An arginine projects from a helix of the target, the DUF7768 domain-containing protein from Eubacteriales, in a site that also includes a glycine-rich strand. Facing it is a helical minibinder of 93 residues. All structures here are computed, and each effect on binding is a prediction from the modelled interface, not a measurement.

Target sequence: MEHELVFWLEVSFQNGPPRIEAVQARDKLDAHRAVAQKYGAQYAGSGILGNTPQSKLIYIASPYAGDIAGNTQFAIQCCQFAIQRGYTPVASHLIYPQILDDTIPEQRELGLTLGYHLLAACSEMWVCGERISDGMAKEIHHAERLGINIRYIRKIEES

Starting binder, the first lead: GKEEIIKRLVKYLSEIKNNPIGKKIFADELDEARKRFIAEGELEDDPNEPSAEEVVELESEELKKVFAKYSDLQLLELIGLAHEALFEARKAQ

This is the structural model for those sequences.
Amino acid sequence: MEHELVFWLEVSFQNGPPRIEAVQARDKLDAHRAVAQKYGAQYAGSGILGNTPQSKLIYIASPYAGDIAGNTQFAIQCCQFAIQRGYTPVASHLIYPQILDDTIPEQRELGLTLGYHLLAACSEMWVCGERISDGMAKEIHHAERLGINIRYIRKIEES
Amino acid sequence: GKEEIIKRLVKYLSEIKNNPIGKKIFADELDEARKRFIAEGELEDDPNEPSAEEVVELESEELKKVFAKYSDLQLLELIGLAHEALFEARKAQ
Repeated sequence: MEHELVFWLEVSFQNGPPRIEAVQARDKLDAHRAVAQKYGAQYAGSGILGNTPQSKLIYIASPYAGDIAGNTQFAIQCCQFAIQRGYTPVASHLIYPQILDDTIPEQRELGLTLGYHLLAACSEMWVCGERISDGMAKEIHHAERLGINIRYIRKIEES
Repeated sequence: GKEEIIKRLVKYLSEIKNNPIGKKIFADELDEARKRFIAEGELEDDPNEPSAEEVVELESEELKKVFAKYSDLQLLELIGLAHEALFEARKAQ
């Protein structure tokens, strides 16, 4: 099965200004077809600005508490691993500790809640590492209730 | 209607006819589109059909005859390909 792409098109209309559209398609013919079909008689043509591979959002579940510096580096490696495989990783503890004050309980709780919102938008959860922390266990439980596919990645390959 | 869609496509092809880069791009795209239309059962494989390379050299009246057999959606798709060919040809200059 061919991989889908995201095409960025400048779509022209009989009347009015052009629009930039993002279209998921396997090739340029299908991309033009999609916008031609969408707009019908109003459609006056389109030009391809570029494309990227379609990429799934992946929630990275990995340790944070304890060795924060080491766990942060590990989370970065997990994200790099996902990127190399064509995925779009989301790691909440690489984001929210830089924005919120984790020493304030209400802000720590808010960061967890925002992480669950990010998880709900992801296609899969990747549980990274050889052990499962209490925080990771809560994330896994939440993913199960949402029906999100869970993949266990015990070791991050390199080289 | 269909006559109006065909007029728009023919207008694009008259512009393409004057641009060697545009002609090559559109001929390649038309050839691929025809293969797909035929494979999907949306167009009959007619051995007397002008090749894509011949189409880009035809005059307006002959083009109208060639495009009369296509559906409205196919013609809009070909407008997209013709527009793209001119768009790419402009960038190459």

## Round 1: Position 87

Q: How would binding shift if the binder took on Phe87Arg?

A: It would probably not shift. On binder helix 5, phenylalanine rests against target Gly47 and Leu49, which arginine only grazes. Binder His83 gains a hydrogen bond to the target's Ser46 backbone, perhaps compensating. Phe87 stays.

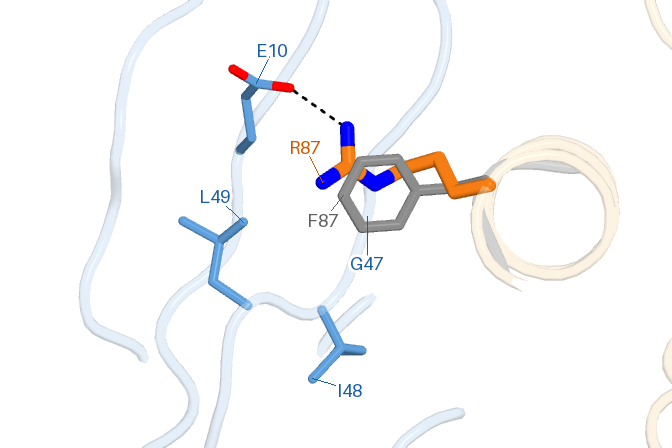
Phe87Arg, with the old side chain gray, the new one orange, and target Glu10, Gly47, Ile48 and Leu49 blue. The close-ups each come from a single predicted structure, whose polar contacts are dashed; some don't hold up in repeat predictions, and the text doesn't count them.

## Round 2: Position 81

Q: Could Leu81Gly cost the binder some grip?

A: Yes, the predicted grip loosens. Leucine on helix 5 covers target Leu29 and His32, and the variant cannot be placed reliably. Glycine probably sacrifices both nonpolar contact and helix stability. Leu81 stays.

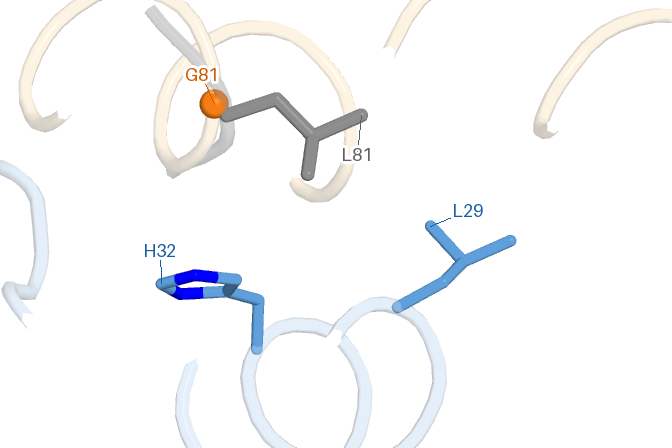
Leu81Gly laid onto the earlier pose, beside target Leu29 and His32.

## Round 3: Position 84

Q: True or false: Glu84Asp weakens the binder.

A: False, it is predicted to bind far more strongly. Both helix 5 residues hydrogen-bond to the target's Ile48 backbone, but aspartate also meets target His32 and Gly47 and forms a backbone-to-backbone bond with Ser46. The shorter side chain may let the helix sit closer. This becomes the current lead.

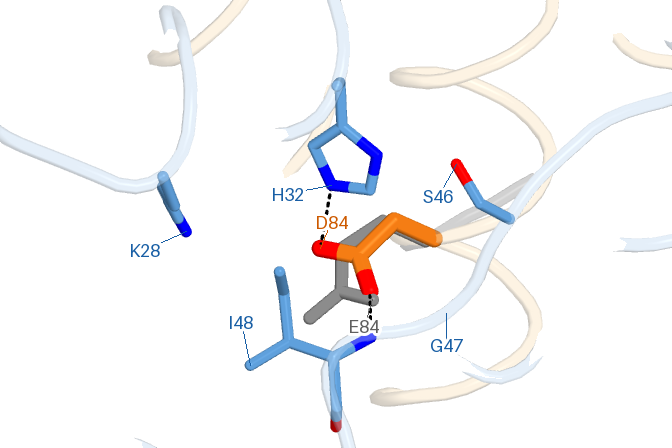
Glu84Asp with target His32, Ser46, Gly47 and Ile48.

## Round 4: Position 83

Q: How would binding respond to His83Gln?

A: It would likely weaken sharply. Histidine on helix 5 lies against target Gly45 and Ser46, while glutamine yields no dependable complex. A flat ring may suit this stretch of strand better than a flexible amide. His83 stays.

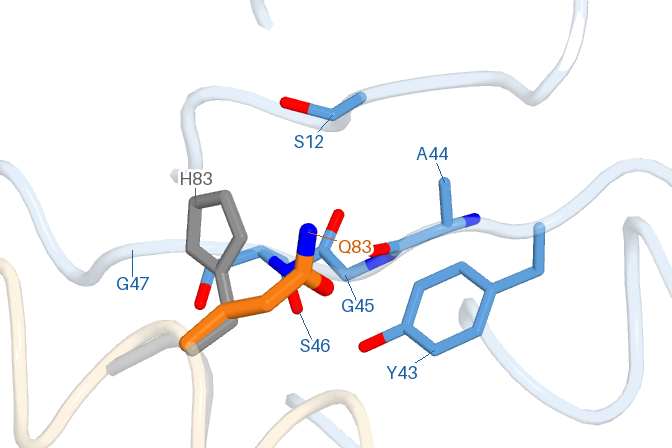
His83Gln laid onto the earlier pose, near target Ser12, Gly45 and Ser46.

## Round 5: Positions 8, 36 and 76

Q: Could Arg8Ala/Arg36Pro/Leu76Ala loosen the binder's hold?

A: Yes, the predicted hold loosens greatly. In the current lead, Arg8 hydrogen-bonds to target Gln14 and the Tyr43 backbone, Arg36 pairs with target Asp27 and Asp30, and Leu76 touches target Gly40 and Tyr43. The variant's placement is uncertain. Alanines offer less surface and proline may distort helix 2, but no single substitution can be blamed. None is kept.

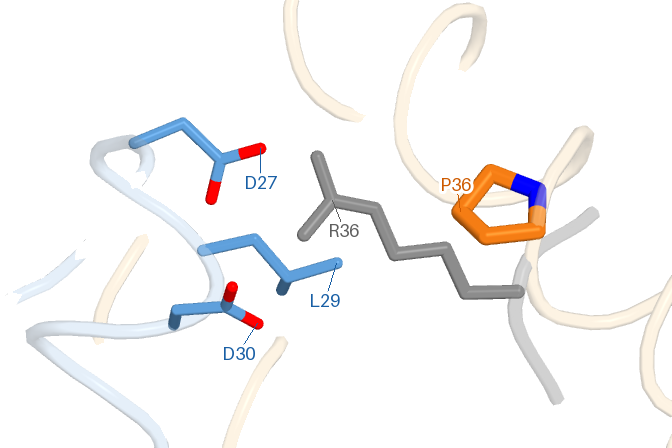
Arg36Pro with target Asp27, Leu29 and Asp30.

## Round 6: Position 87

Q: True or false: with Asp84 in place, Phe87Arg weakens the binder.

A: True, predicted binding is much weaker. Arginine trades the ring's packing for a hydrogen bond to the target's Ile48 backbone. Salt bridges appear elsewhere, but binder Asp84 loses its backbone bond to target Ser46. Since this substitution is neutral alongside Glu84, the Asp84 fit may depend more on the ring. Phe87 stays.

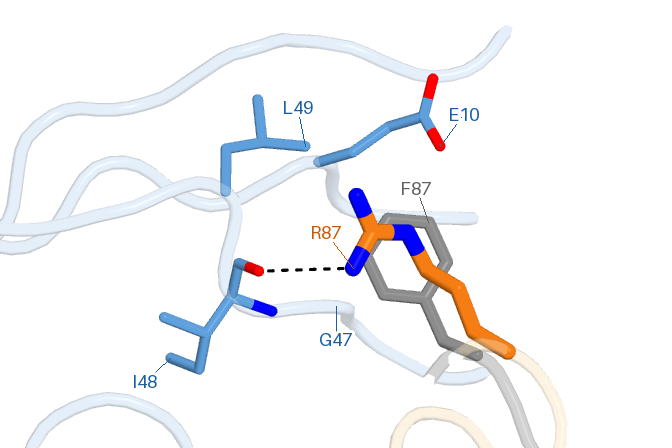
Phe87Arg with target Glu10, Gly47, Ile48 and Leu49.

## Round 7: Position 37

Q: What would Phe37Glu do to binding?

A: It would likely weaken it. Phenylalanine on helix 2 only brushes target Arg33, the projecting arginine, whereas glutamate forms a salt bridge with it. That apparent gain leaves the result unexplained. Phe37 stays.

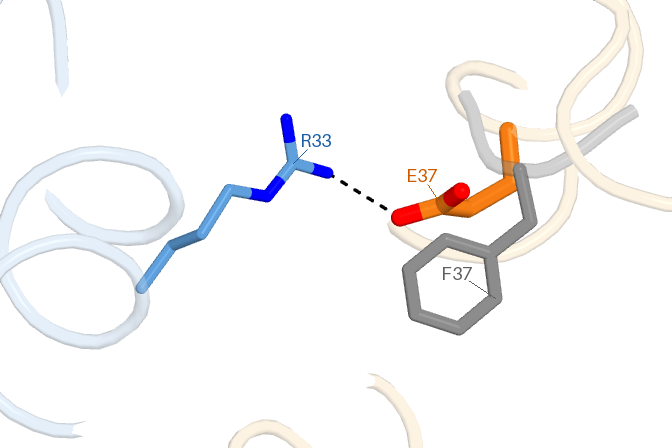
Phe37Glu beside target Arg33.

## Round 8: Position 12

Q: Could Tyr12Leu cost the binder some grip?

A: No, the computed grip stays about as before. Tyrosine on helix 1 hydrogen-bonds to the target's Ala44 backbone, while leucine makes no lasting contact, suggesting that the bond contributes little. The current lead keeps Tyr12.

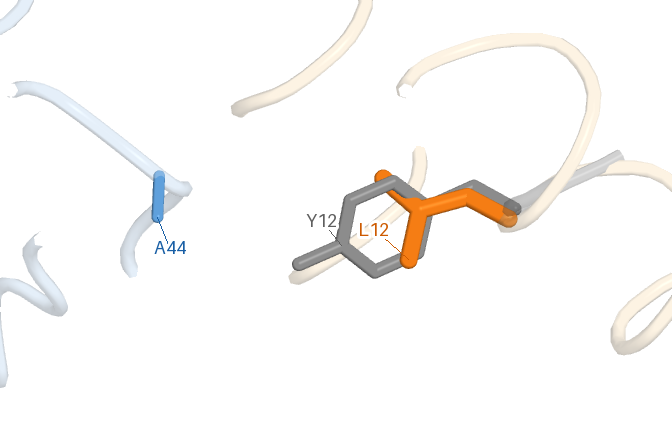
Tyr12Leu beside target Ala44.

## Round 9: Positions 29, 40 and 84

Q: True or false: Glu29Tyr/Glu40Arg/Asp84Leu makes a weaker binder.

A: True, it is predicted to be far weaker, with no trustworthy bound arrangement. In the current lead, Glu29 and Glu40 on helix 2 form salt bridges with target Lys28 and Arg33, respectively. Removing one charge, reversing another and putting leucine in aspartate's place by the strand could each contribute. All are discarded.

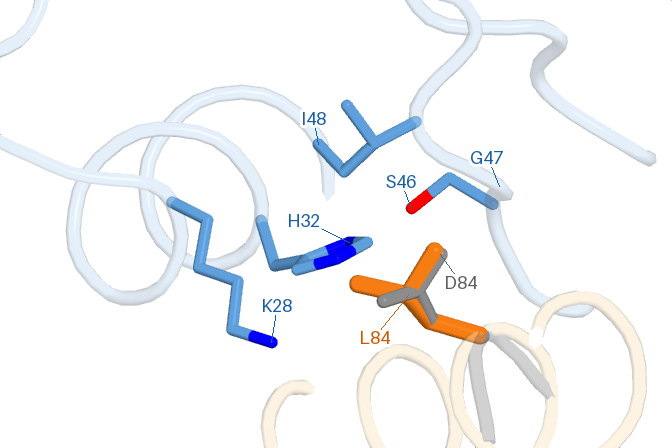
Asp84Leu laid onto the earlier pose, with target His32, Ser46, Gly47 and Ile48.

## Round 10: Position 36

Q: How would binding shift with Arg36Phe?

A: It would likely fall steeply. Arginine on helix 2 leans on target Leu29 and pairs with Asp27 and Asp30, and the variant has no convincing placement. Phenylalanine cannot make those salt bridges, which plausibly explains the loss. Arg36 stays.

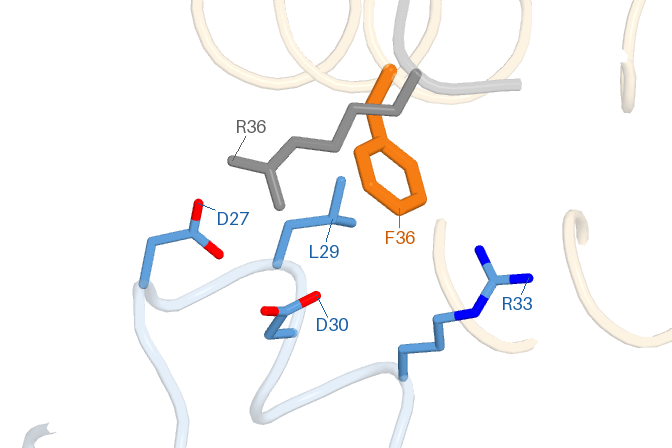
Arg36Phe with target Asp27, Leu29, Asp30 and Arg33.

## Round 11: Positions 49, 88 and 91

Q: Could Glu49Phe/Glu88Gln/Lys91Ala loosen the binder's grip?

A: No, the predicted grip tightens. On helix 5, Glu88 and Lys91 merely skim target Ile48. Gln88, whose amide can donate hydrogen bonds, bonds to that residue's backbone, while Ala91 makes no steady contact. Neither does binder loop position 49, before or after. The new bond may help, but its effect is not isolated. All three enter the current lead.

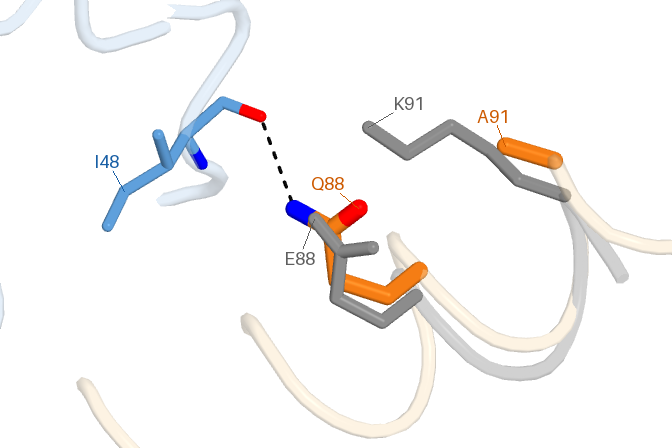
Glu88Gln/Lys91Ala beside target Ile48.

## Round 12: Positions 77, 83 and 87

Q: True or false: Glu77Asp/His83Tyr/Phe87Tyr weakens the binder.

A: False; predicted binding barely moves. Asp77 keeps the salt bridge to target Arg33. Both tyrosines preserve the strand packing, with Tyr83 also reaching target Ser12 and Tyr87 hydrogen-bonding to target Glu10. Binder Leu73 and Leu76 lose contacts, possibly offsetting these gains. The current lead is unchanged.

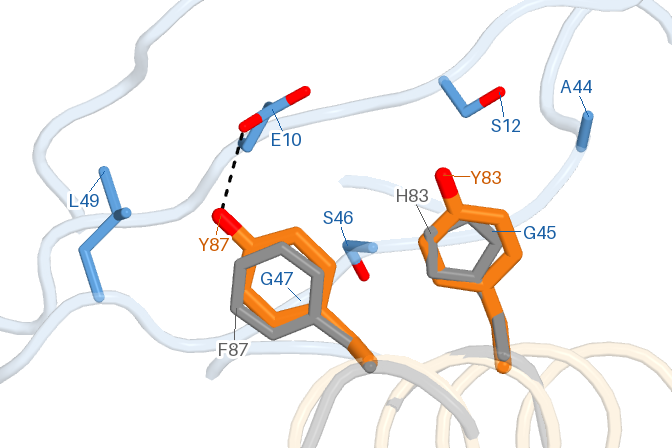
His83Tyr/Phe87Tyr with target Glu10, Ser12, Gly45, Ser46, Gly47 and Leu49.

## Round 13: Position 81

Q: How would Leu81Glu affect binding?

A: Binding would probably weaken. Glutamate still touches target Leu29 and His32, but binder Asp84 loses a hydrogen bond to that histidine. Together with the glycine result, this suggests a need for nonpolar bulk. Leu81 stays.

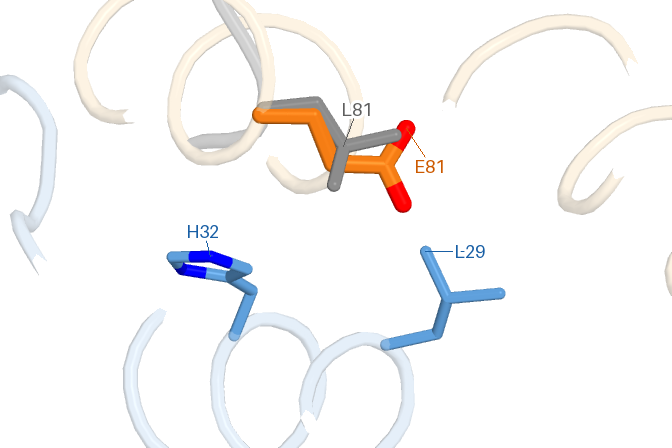
Leu81Glu with target Leu29 and His32.

## Round 14: Position 87

Q: Could Phe87Gln cost the binder some of its hold?

A: Yes, the expected hold is far looser. Glutamine only brushes target Gly47 and Leu49, where the ring sits. Hydrogen bonds from binder Asp84 to target His32 and from binder Gln88 to target Ile48 also vanish, so the ring may steady its neighbours. Phe87 stays.

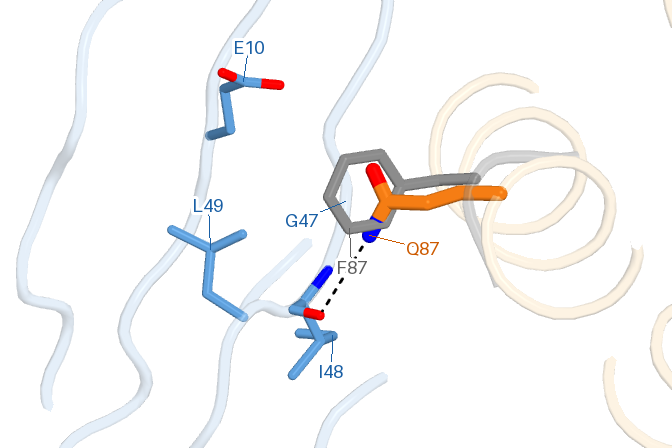
Phe87Gln with target Glu10, Gly47, Ile48 and Leu49.

## Round 15: Position 77

Q: True or false: Glu77Val makes a weaker binder.

A: False, it is predicted to bind more strongly. Valine on helix 5 gives up glutamate's salt bridge to target Arg33 but still rests against that residue. It may suit the arginine's hydrocarbon stem, though the contacts alone do not explain the gain. Val77 is kept.

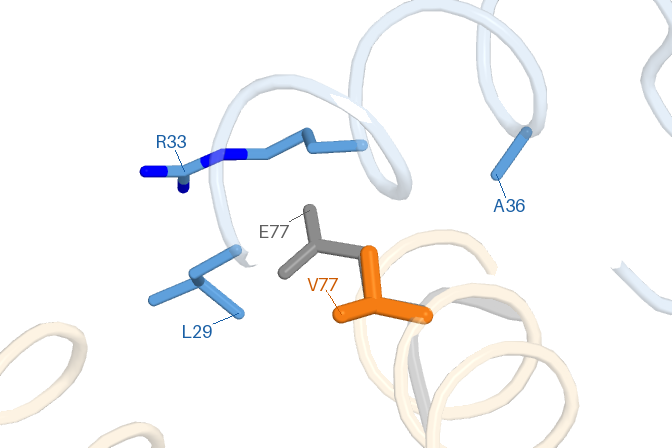
Glu77Val with target Leu29, Arg33 and Ala36.

## What the predictions favor

The best design overall carries Glu49Phe/Glu77Val/Glu84Asp/Glu88Gln/Lys91Ala and is predicted to bind far better than the start.

Final sequence: GKEEIIKRLVKYLSEIKNNPIGKKIFADELDEARKRFIAEGELEDDPNFPSAEEVVELESEELKKVFAKYSDLQLLVLIGLAHDALFQARAAQ

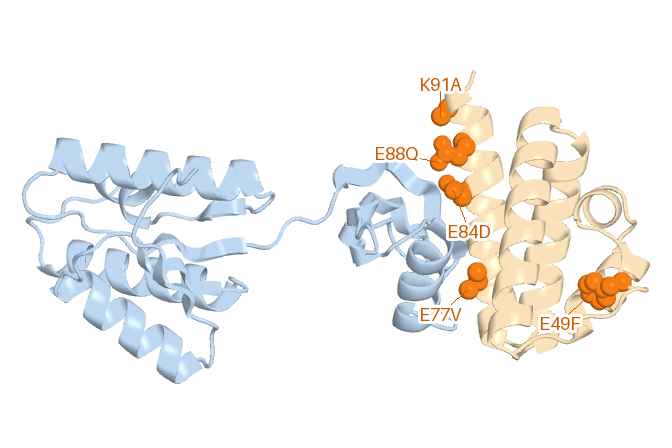
The final complex, with the target pale blue, the binder pale orange and side chains that differ from the start as orange spheres.

The predictions favor a binder whose helix 5 follows the target strand from Gly45 to Leu49, with a short aspartate at binder position 84 and rings at 83 and 87. Glutamine at 88 adds a bond to the strand's backbone, though it is tested only in combination. Against the target helix, they favor nonpolar binder residues Leu81 and Val77, plus a positively charged Arg36 facing target Asp27 and Asp30.

On the binder, they disfavor glycine or glutamate at 81, glutamine at 83, phenylalanine at 36 and, once Asp84 is present, flexible polar side chains at 87. Charge pairing alone is a poor guide around target Arg33: predicted binding weakens when Phe37Glu adds a salt bridge there and strengthens when Glu77Val removes one.